Tuning a nanobody against peptide-methionine (S)-S-oxide reductase

The target, from Bacteroidota, is peptide-methionine (S)-S-oxide reductase or one domain of it: MGYSTVLFQNKKYGVTRTDFNEGRSTKVYAEALGGNDYISFNFYISEKGGQLRPCEMPRDKVIDFLNNYMPI

The starting nanobody: QWQLVESGGGLVQAGGSLRLSCTASGFTVSTNAMAWYRQTAGNEREWVAFIIRGGLTFYAKSVKGRFTISRDNAKNTVYLQMNSLKPEDTAVYYCATDDGRDGLVLNFDYWGQGTPVTVSS

Co-folded model of the target and the binder:
Amino acid sequence: MGYSTVLFQNKKYGVTRTDFNEGRSTKVYAEALGGNDYISFNFYISEKGGQLRPCEMPRDKVIDFLNNYMPI
Amino acid sequence: QWQLVESGGGLVQAGGSLRLSCTASGFTVSTNAMAWYRQTAGNEREWVAFIIRGGLTFYAKSVKGRFTISRDNAKNTVYLQMNSLKPEDTAVYYCATDDGRDGLVLNFDYWGQGTPVTVSS
Repeated sequence: MGYSTVLFQNKKYGVTRTDFNEGRSTKVYAEALGGNDYISFNFYISEKGGQLRPCEMPRDKVIDFLNNYMPI
Repeated sequence: QWQLVESGGGLVQAGGSLRLSCTASGFTVSTNAMAWYRQTAGNEREWVAFIIRGGLTFYAKSVKGRFTISRDNAKNTVYLQMNSLKPEDTAVYYCATDDGRDGLVLNFDYWGQGTPVTVSS
């Protein structure tokens, strides 16, 4: 499990990561430190790839986060 | 066309370190998921590490804490830093990428030729 901080859309987000199933499944939860936004998705590993599945949010929101966050 | 060229493999004693490199051409590593896999004789390829767009990294349990995947976008290169090597890490290591078309579904259809790593006891 892990915690880190990133910058996204000019706001700081706390990012929590939890690994399951021998590392083949991962939950990522990013919450704005100012309080009112979050990004949540799972990542599942397969034999020749993987899949990111948003947790009750639009796929474009998850893709936007992944493309534009900056570790700090 | 898209090419992946691995380098950096070799013979190392247990407990030692190696850094593998995978240089891409035809596409930009930052827009694709990149992975390291390995294969021993008589076995299926096994996943070692992913780096997906945005820089998130994922590791197989057997290598977590010892191996680090990283990306240098300026050199269009992905690395696998392998520390605390064990004889069980002996394998041919392959770099792979997806086609970058779907941001959520990753299919690794493009592979390098592999670089062999031997860890002696």

The site spans target strands bearing F43, I45 and L52, a loop from S46 to G49, and a helical stretch bearing R59, I63, L66 and N67. The binder meets it with CDR2, CDR3 and framework residues. Numbering is sequential along each chain, with no antibody scheme. All structures and binding effects here are computed, not measured.

1. Problem: Binder R53 touches target L66 and hydrogen-bonds to N67, while binder L104 lies against target L52, P54, R59 and I63. Comment on whether R53Y with L104F favours or disfavours binding. Solution: The pair strongly favours predicted binding and becomes the running best. Y53 rests on target L52, I63 and L66, and F104 keeps the leucine's contacts, though binder D102 loses its salt bridge to target R59. Better hydrophobic coverage may be responsible, but this mutant cannot separate the mutations.

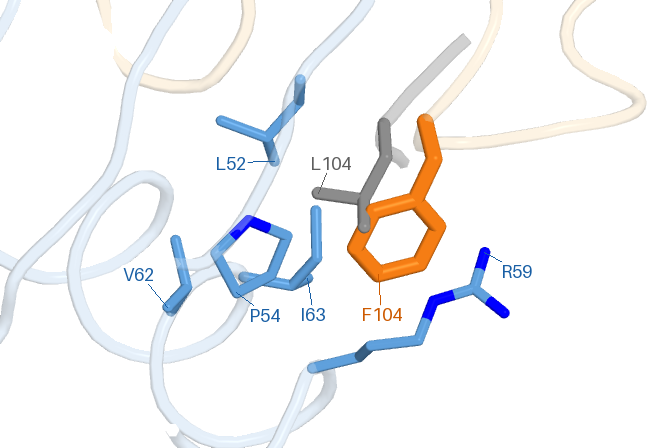
L104F beside target L52, P54, R59 and I63, with the old side chain gray, the new one orange and target residues blue. Each close-up shows one of several predicted models, with close polar atoms joined by dashes; the text counts only contacts that most of the models share.

2. Problem: Binder F58 covers target R17, T26, F43 and I45. Tell me if F58D compromises binding. Solution: Yes, predicted binding is severely compromised, and the mutation is dropped. No reliable pose emerges. A carboxylate is probably unwelcome beside hydrophobic side chains and near the target's acidic D19.

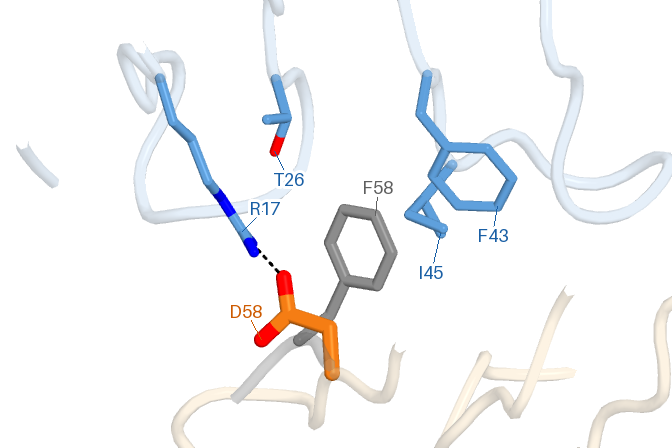
F58D with target R17, T26, F43 and I45.

3. Problem: Binder I52 touches target F43. If I52L were made, would binding suffer? Solution: No, it is expected to hold steady, and the running best keeps isoleucine. The leucine touches target F43 and also reaches L66, suggesting that either aliphatic shape suits this spot.

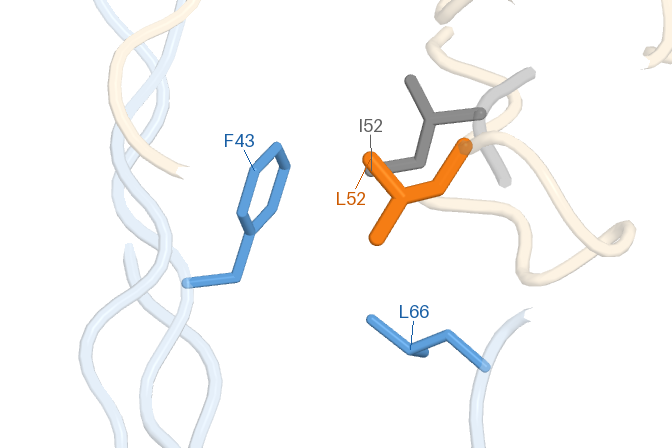
I52L with target F43 and L66.

4. Problem: Binder F58 sits on the target's strands, and binder F104 pairs its backbone with target L52. Would F58D with F104P likely compromise the binder's hold? Solution: Yes, the predicted hold is far weaker, and neither mutation stays. The complex cannot be modelled with confidence. F58D is already damaging alone, so the proline's share is unknown.

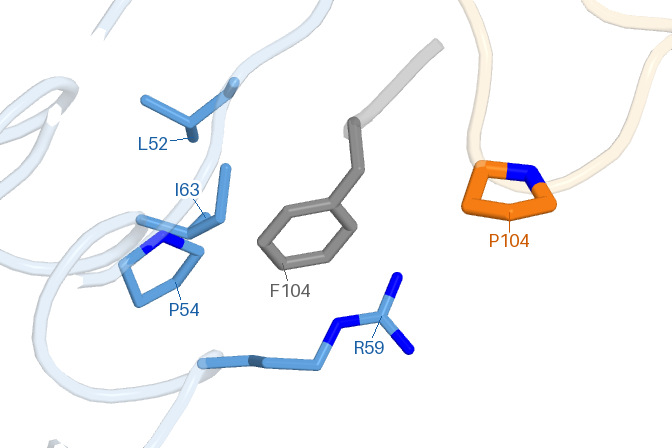
F104P, laid onto the earlier design's pose, with target L52, P54, R59 and I63.

5. Problem: Binder Y53 contacts target L52, I63 and L66, and binder F108 lies along target K48 and G49. Does Y53T with F108Y favour or disfavour binding? Solution: It heavily disfavours computed binding, so the running best stands. There is no dependable structure to inspect. Threonine may be too short to replace the ring, though the added hydroxyl at 108 could also matter.

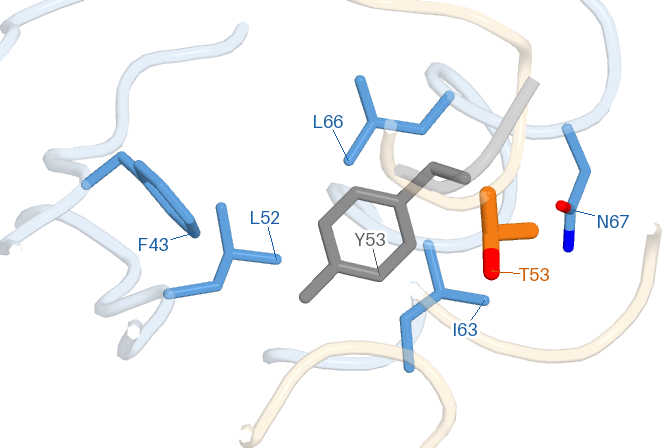
Y53T with target L52, I63, L66 and N67.

6. Problem: Binder F104 touches target L52, P54, R59 and I63. Tell me if the reversion F104L compromises binding. Solution: It doesn't; it strengthens predicted binding and gives the new running best. Leucine keeps these contacts except I63, and binder Y53 gains target N67. Only R53Y now differs from the start, so the tyrosine earns the credit for the earlier gain, probably by covering the helix's hydrophobic face.

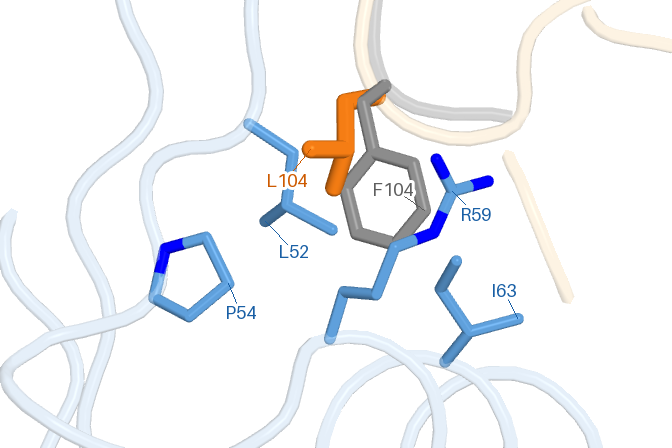
F104L with target L52, P54, R59 and I63.

7. Problem: Binder G54 shares a backbone hydrogen bond with target L66, binder F58 covers the strands, and binder L106 touches target F43 and G50. If G54W, F58N and L106G were made, would binding suffer? Solution: Yes, modelled binding suffers greatly, and the mutant is discarded. W54 reaches target F41, L66 and Y69, and N58 hydrogen-bonds to target D19, but G106 makes little contact. Binder Y53 also leaves target L52 and I63. Lost packing may outweigh the additions, though no single mutation can be blamed.

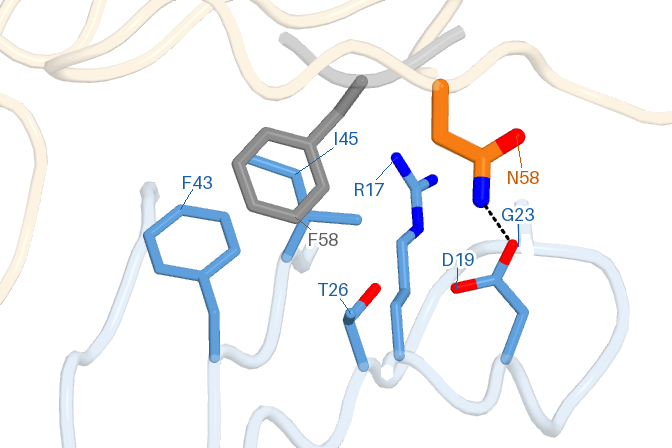
F58N with target R17, D19, G23 and F43.

8. Problem: Binder G54 adjoins target L66, binder D102 only grazes target R59, and binder L106 leans on target F43. Would G54W, D102E and L106G likely compromise the hold? Solution: Yes, a large loss is predicted, and none is kept. The binder's placement is uncertain, but this mutant shares G54W and L106G with the previous one, casting suspicion on them.

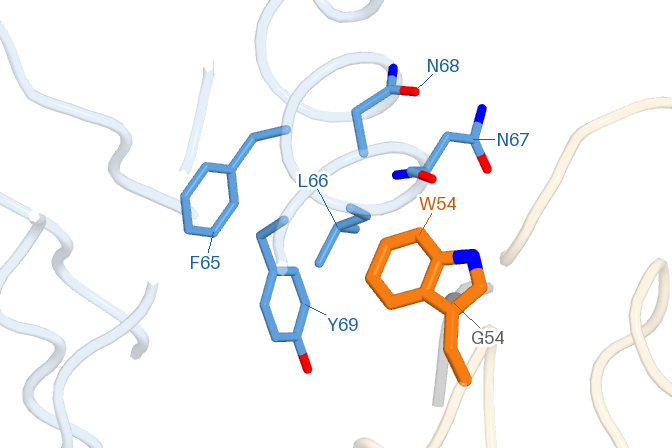
G54W with target L66, N67 and Y69.

9. Problem: Binder Y53 spans target L52, I63, L66 and N67, while binder L106 meets target F43 and G50. Comment on whether Y53K with L106T favours or disfavours binding. Solution: It sharply disfavours predicted binding and is set aside. K53 merely brushes the helix, and T106 keeps the backbone bond to target G50 but loses F43. Both polar replacements seem to give up useful hydrophobic contact.

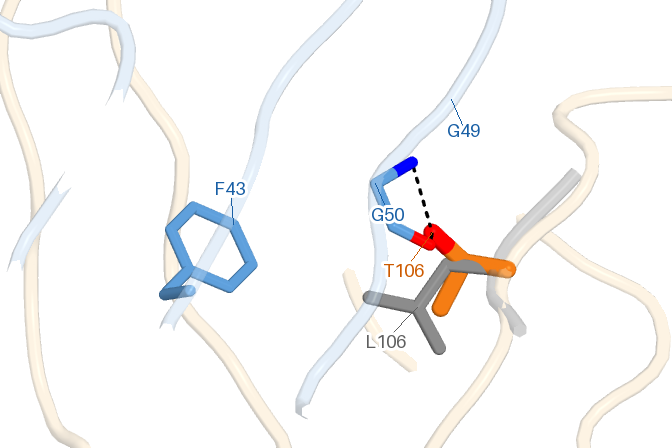
L106T with target F43, G49 and G50.

10. Problem: Binder G54 meets target L66 through its backbone. Tell me if G54W alone compromises binding. Solution: Yes, computed binding is badly compromised, so glycine stays. W54 touches target Y69, but binder Y53 loses target I63 and N67, and binder L56 loses target F41. The bulky ring probably disturbs the seating of CDR2.

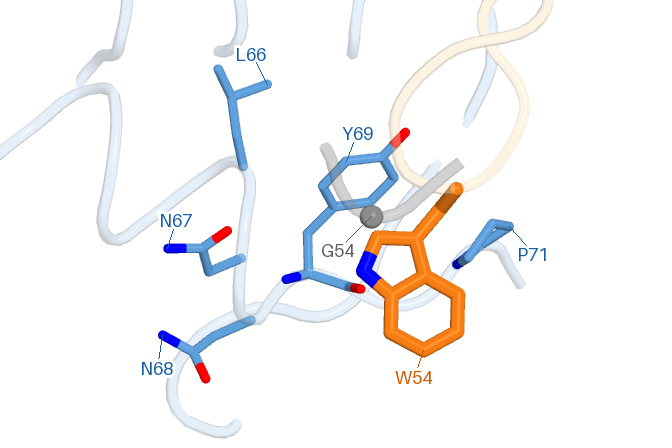
G54W with target L66, N67, Y69 and P71.

11. Problem: Binder V105 rests against target Q51. If V105R were made, would binding suffer? Solution: No, it is predicted to hold steady, leaving the running best unchanged. R105 only skims target G50 and Q51, so side-chain packing here appears to matter little.

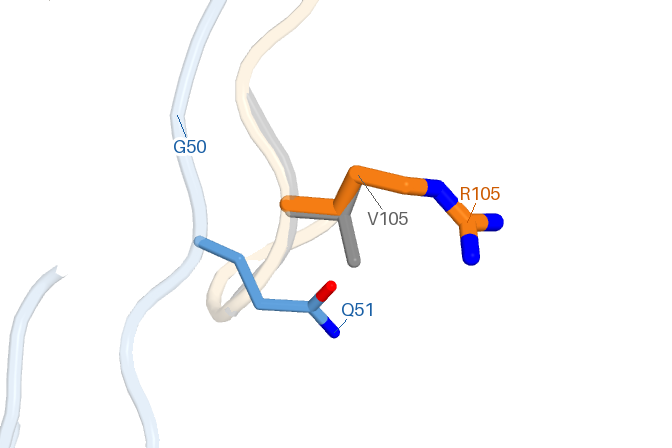
V105R with target G50 and Q51.

12. Problem: Binder D102 has only marginal contact with target R59. Would D102E likely compromise the hold? Solution: Unlikely; the modelled hold stays about the same, and aspartate remains. The longer glutamate touches target I63 and hydrogen-bonds to N67, while binder Y53 loses its contact with that asparagine. Gain and loss may cancel.

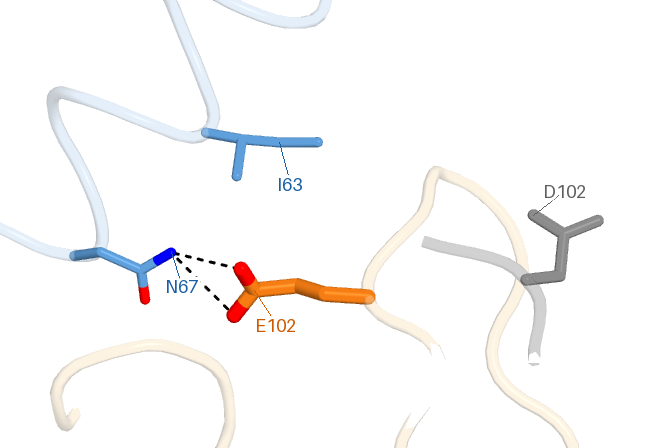
D102E, with the old binder laid onto the new pose, beside target I63 and N67.

13. Problem: Binder L106 presses on target F43 and pairs its backbone with target G50. Does L106G alone favour or disfavour binding? Solution: It strongly disfavours predicted binding, so leucine stays. The backbone bond survives, but the F43 contact disappears and binder Y53 comes away from target L52, I63 and N67. The leucine probably both buries hydrophobic surface and helps position CDR2.

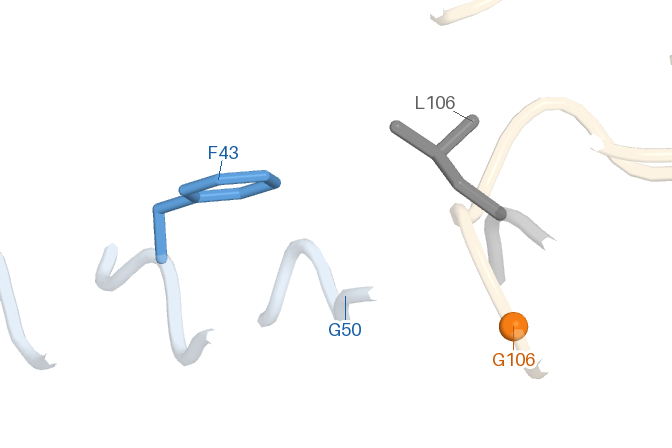
L106G with target F43 and G50.

14. Problem: Binder G54, V105 and L106 contact target L66, Q51 and F43, respectively. If G54W, V105R and L106G were made, would binding suffer? Solution: Yes, it is expected to suffer greatly, and the running best stands. W54 hydrogen-bonds to the backbone of target N67, R105 brings its positive charge near target R59, and G106 loses target F43. Two of these mutations are costly alone, and repulsion may add to the damage.

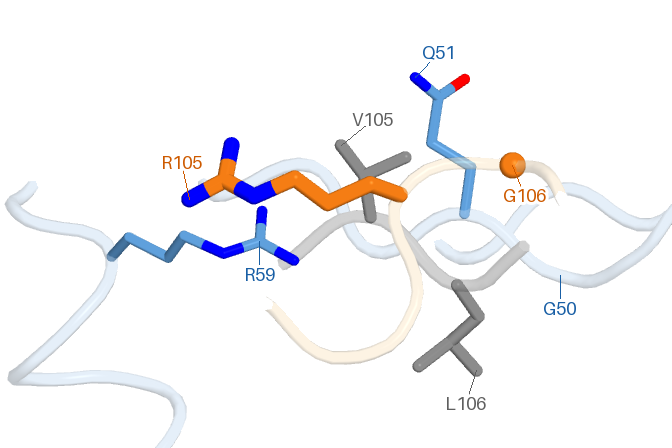
L106G and V105R, with the old binder laid onto the new pose, beside target G50, Q51 and R59.

15. Problem: Binder I52 touches target F43, and the backbones of binder G54 and T57 bond to target L66 and R17, respectively. Would I52L, G54W and T57Q likely compromise the hold? Solution: Yes, the computed hold weakens drastically, and the mutant is dropped. No trustworthy pose is available, but G54W is the likeliest cause, given its effect alone.

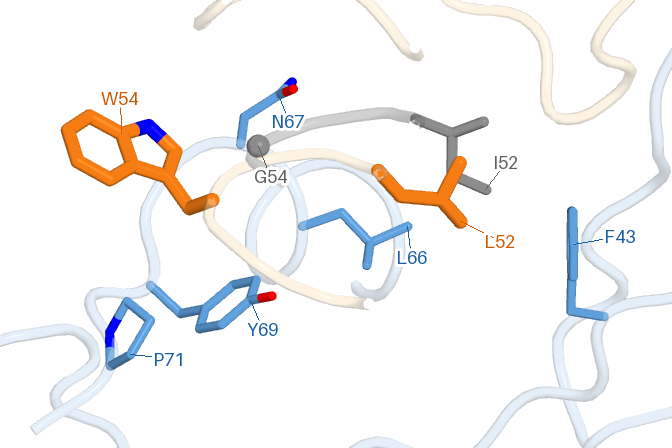
G54W and I52L with target F43, L66, N67 and Y69.

16. Problem: Binder I52 meets target F43, while binder L104 contacts target L52, P54 and R59. Comment on whether I52L with L104P favours or disfavours binding. Solution: It greatly disfavours predicted binding and is not kept. The contacts cannot be read reliably. Since I52L was neutral earlier, proline is the suspect, perhaps because it restricts the CDR3 backbone.

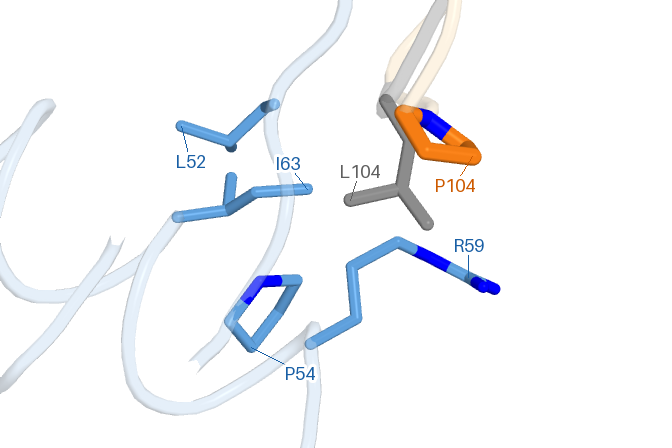
L104P with target L52, P54, R59 and I63.

17. Problem: Binder I52 touches target F43, binder T57 bonds to target R17, and binder F58 covers target R17, T26, F43 and I45. Tell me if I52L, T57Q and F58N together compromise binding. Solution: No, predicted binding is intact, though the running best does not change. The leucine and glutamine preserve the old contacts, while N58 hydrogen-bonds to target R17, D19 and the backbone of G23. These bonds may repay the lost packing. Unlike aspartate, the neutral amide can donate a hydrogen bond to target D19.

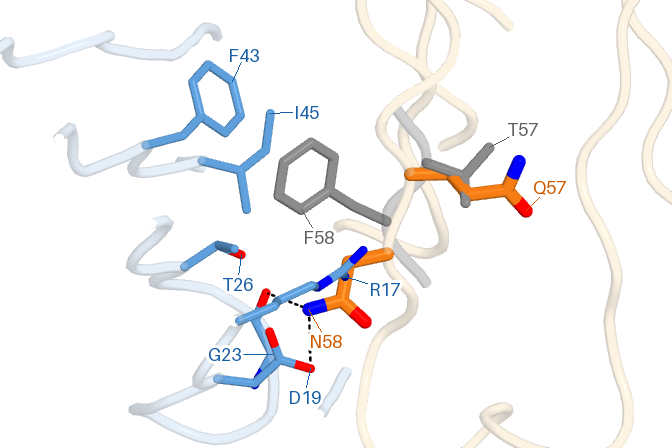
F58N and T57Q with target R17, D19, G23 and F43.

18. Problem: Binder I52 contacts target F43, binder L104 lies on target L52, P54 and R59, and binder V105 meets target Q51. If I52L, L104A and V105R were made, would binding suffer? Solution: No, predicted binding actually improves, and all three enter the running best. The new leucine adds target L66, A104 keeps its packing and backbone bond with target L52, and R105 makes scant contact. In the framework, binder Y37 and K61 gain hydrogen bonds to the backbones of target S46 and E22, respectively. A smaller residue at 104 may let the binder settle differently, but no mutant isolates it.

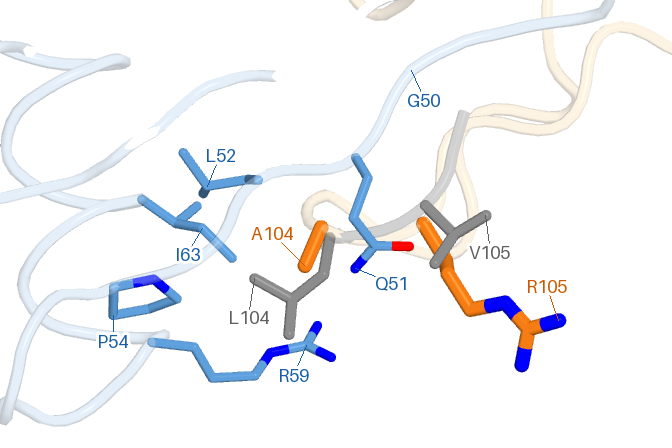
L104A and V105R with target G50, Q51, L52, P54 and R59.

19. Problem: Binder D102 now forms a salt bridge with target R59, and binder A104 pairs with target L52. Would D102R with A104P likely compromise the hold? Solution: Yes, a much weaker hold is predicted, and neither is kept. R102 gives up the salt bridge and hydrogen-bonds to target N67. P104 retains the backbone bond, but its packing shifts from target L52 to R59. Charge reversal, backbone stiffening or both could be responsible.

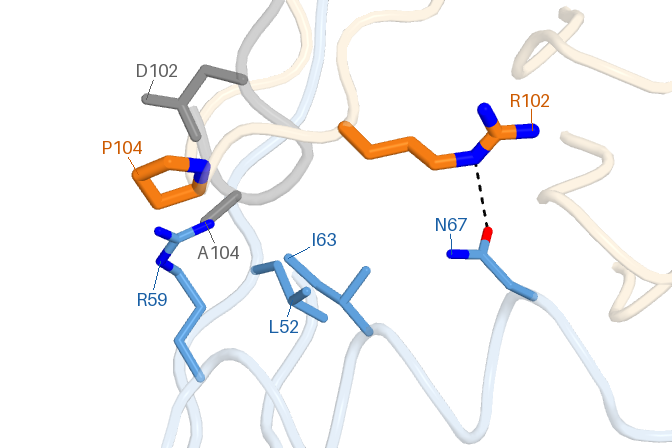
A104P and D102R with target L52, R59, I63 and N67.

The best design overall is mutant 18, which carries I52L, R53Y, L104A and V105R and is predicted to bind far better than the start: QWQLVESGGGLVQAGGSLRLSCTASGFTVSTNAMAWYRQTAGNEREWVAFILYGGLTFYAKSVKGRFTISRDNAKNTVYLQMNSLKPEDTAVYYCATDDGRDGARLNFDYWGQGTPVTVSS

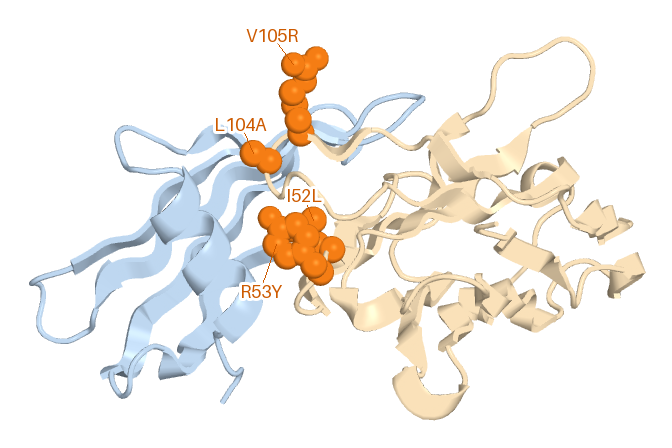
The final complex, with the target pale blue, the binder pale orange and side chains that differ from the start as orange spheres.

The predictions favour a binder that covers the hydrophobic surface running from target F43 to I63 and L66. Tyrosine at binder position 53 gives the clearest gain, lying across the helix. Leucine at 106 supplies packing on target F43 that a backbone bond alone does not appear to replace, and either leucine or isoleucine serves at 52. Position 58 suits phenylalanine and, in one combination, accepts a hydrogen-bonding asparagine.

They also favour a CDR3 whose backbone at 104, 106 and 108 pairs with target L52, G50 and K48. Bulk seems unnecessary at binder 104, where leucine beats phenylalanine and alanine appears in the best design. Position 105 tolerates valine or arginine, and 102 either acidic residue. Around this core, binder W47 and F50 cover target I45, and binder K64 forms a salt bridge with target D19, although no mutant tests them.

For predicted binding, the binder mutations to avoid are tryptophan at 54, aspartate at 58 and glycine at 106, each very costly alone. Proline at 104, threonine or lysine at 53, threonine at 106, arginine at 102 and tyrosine at 108 also deserve caution, though their losses arise only in combinations.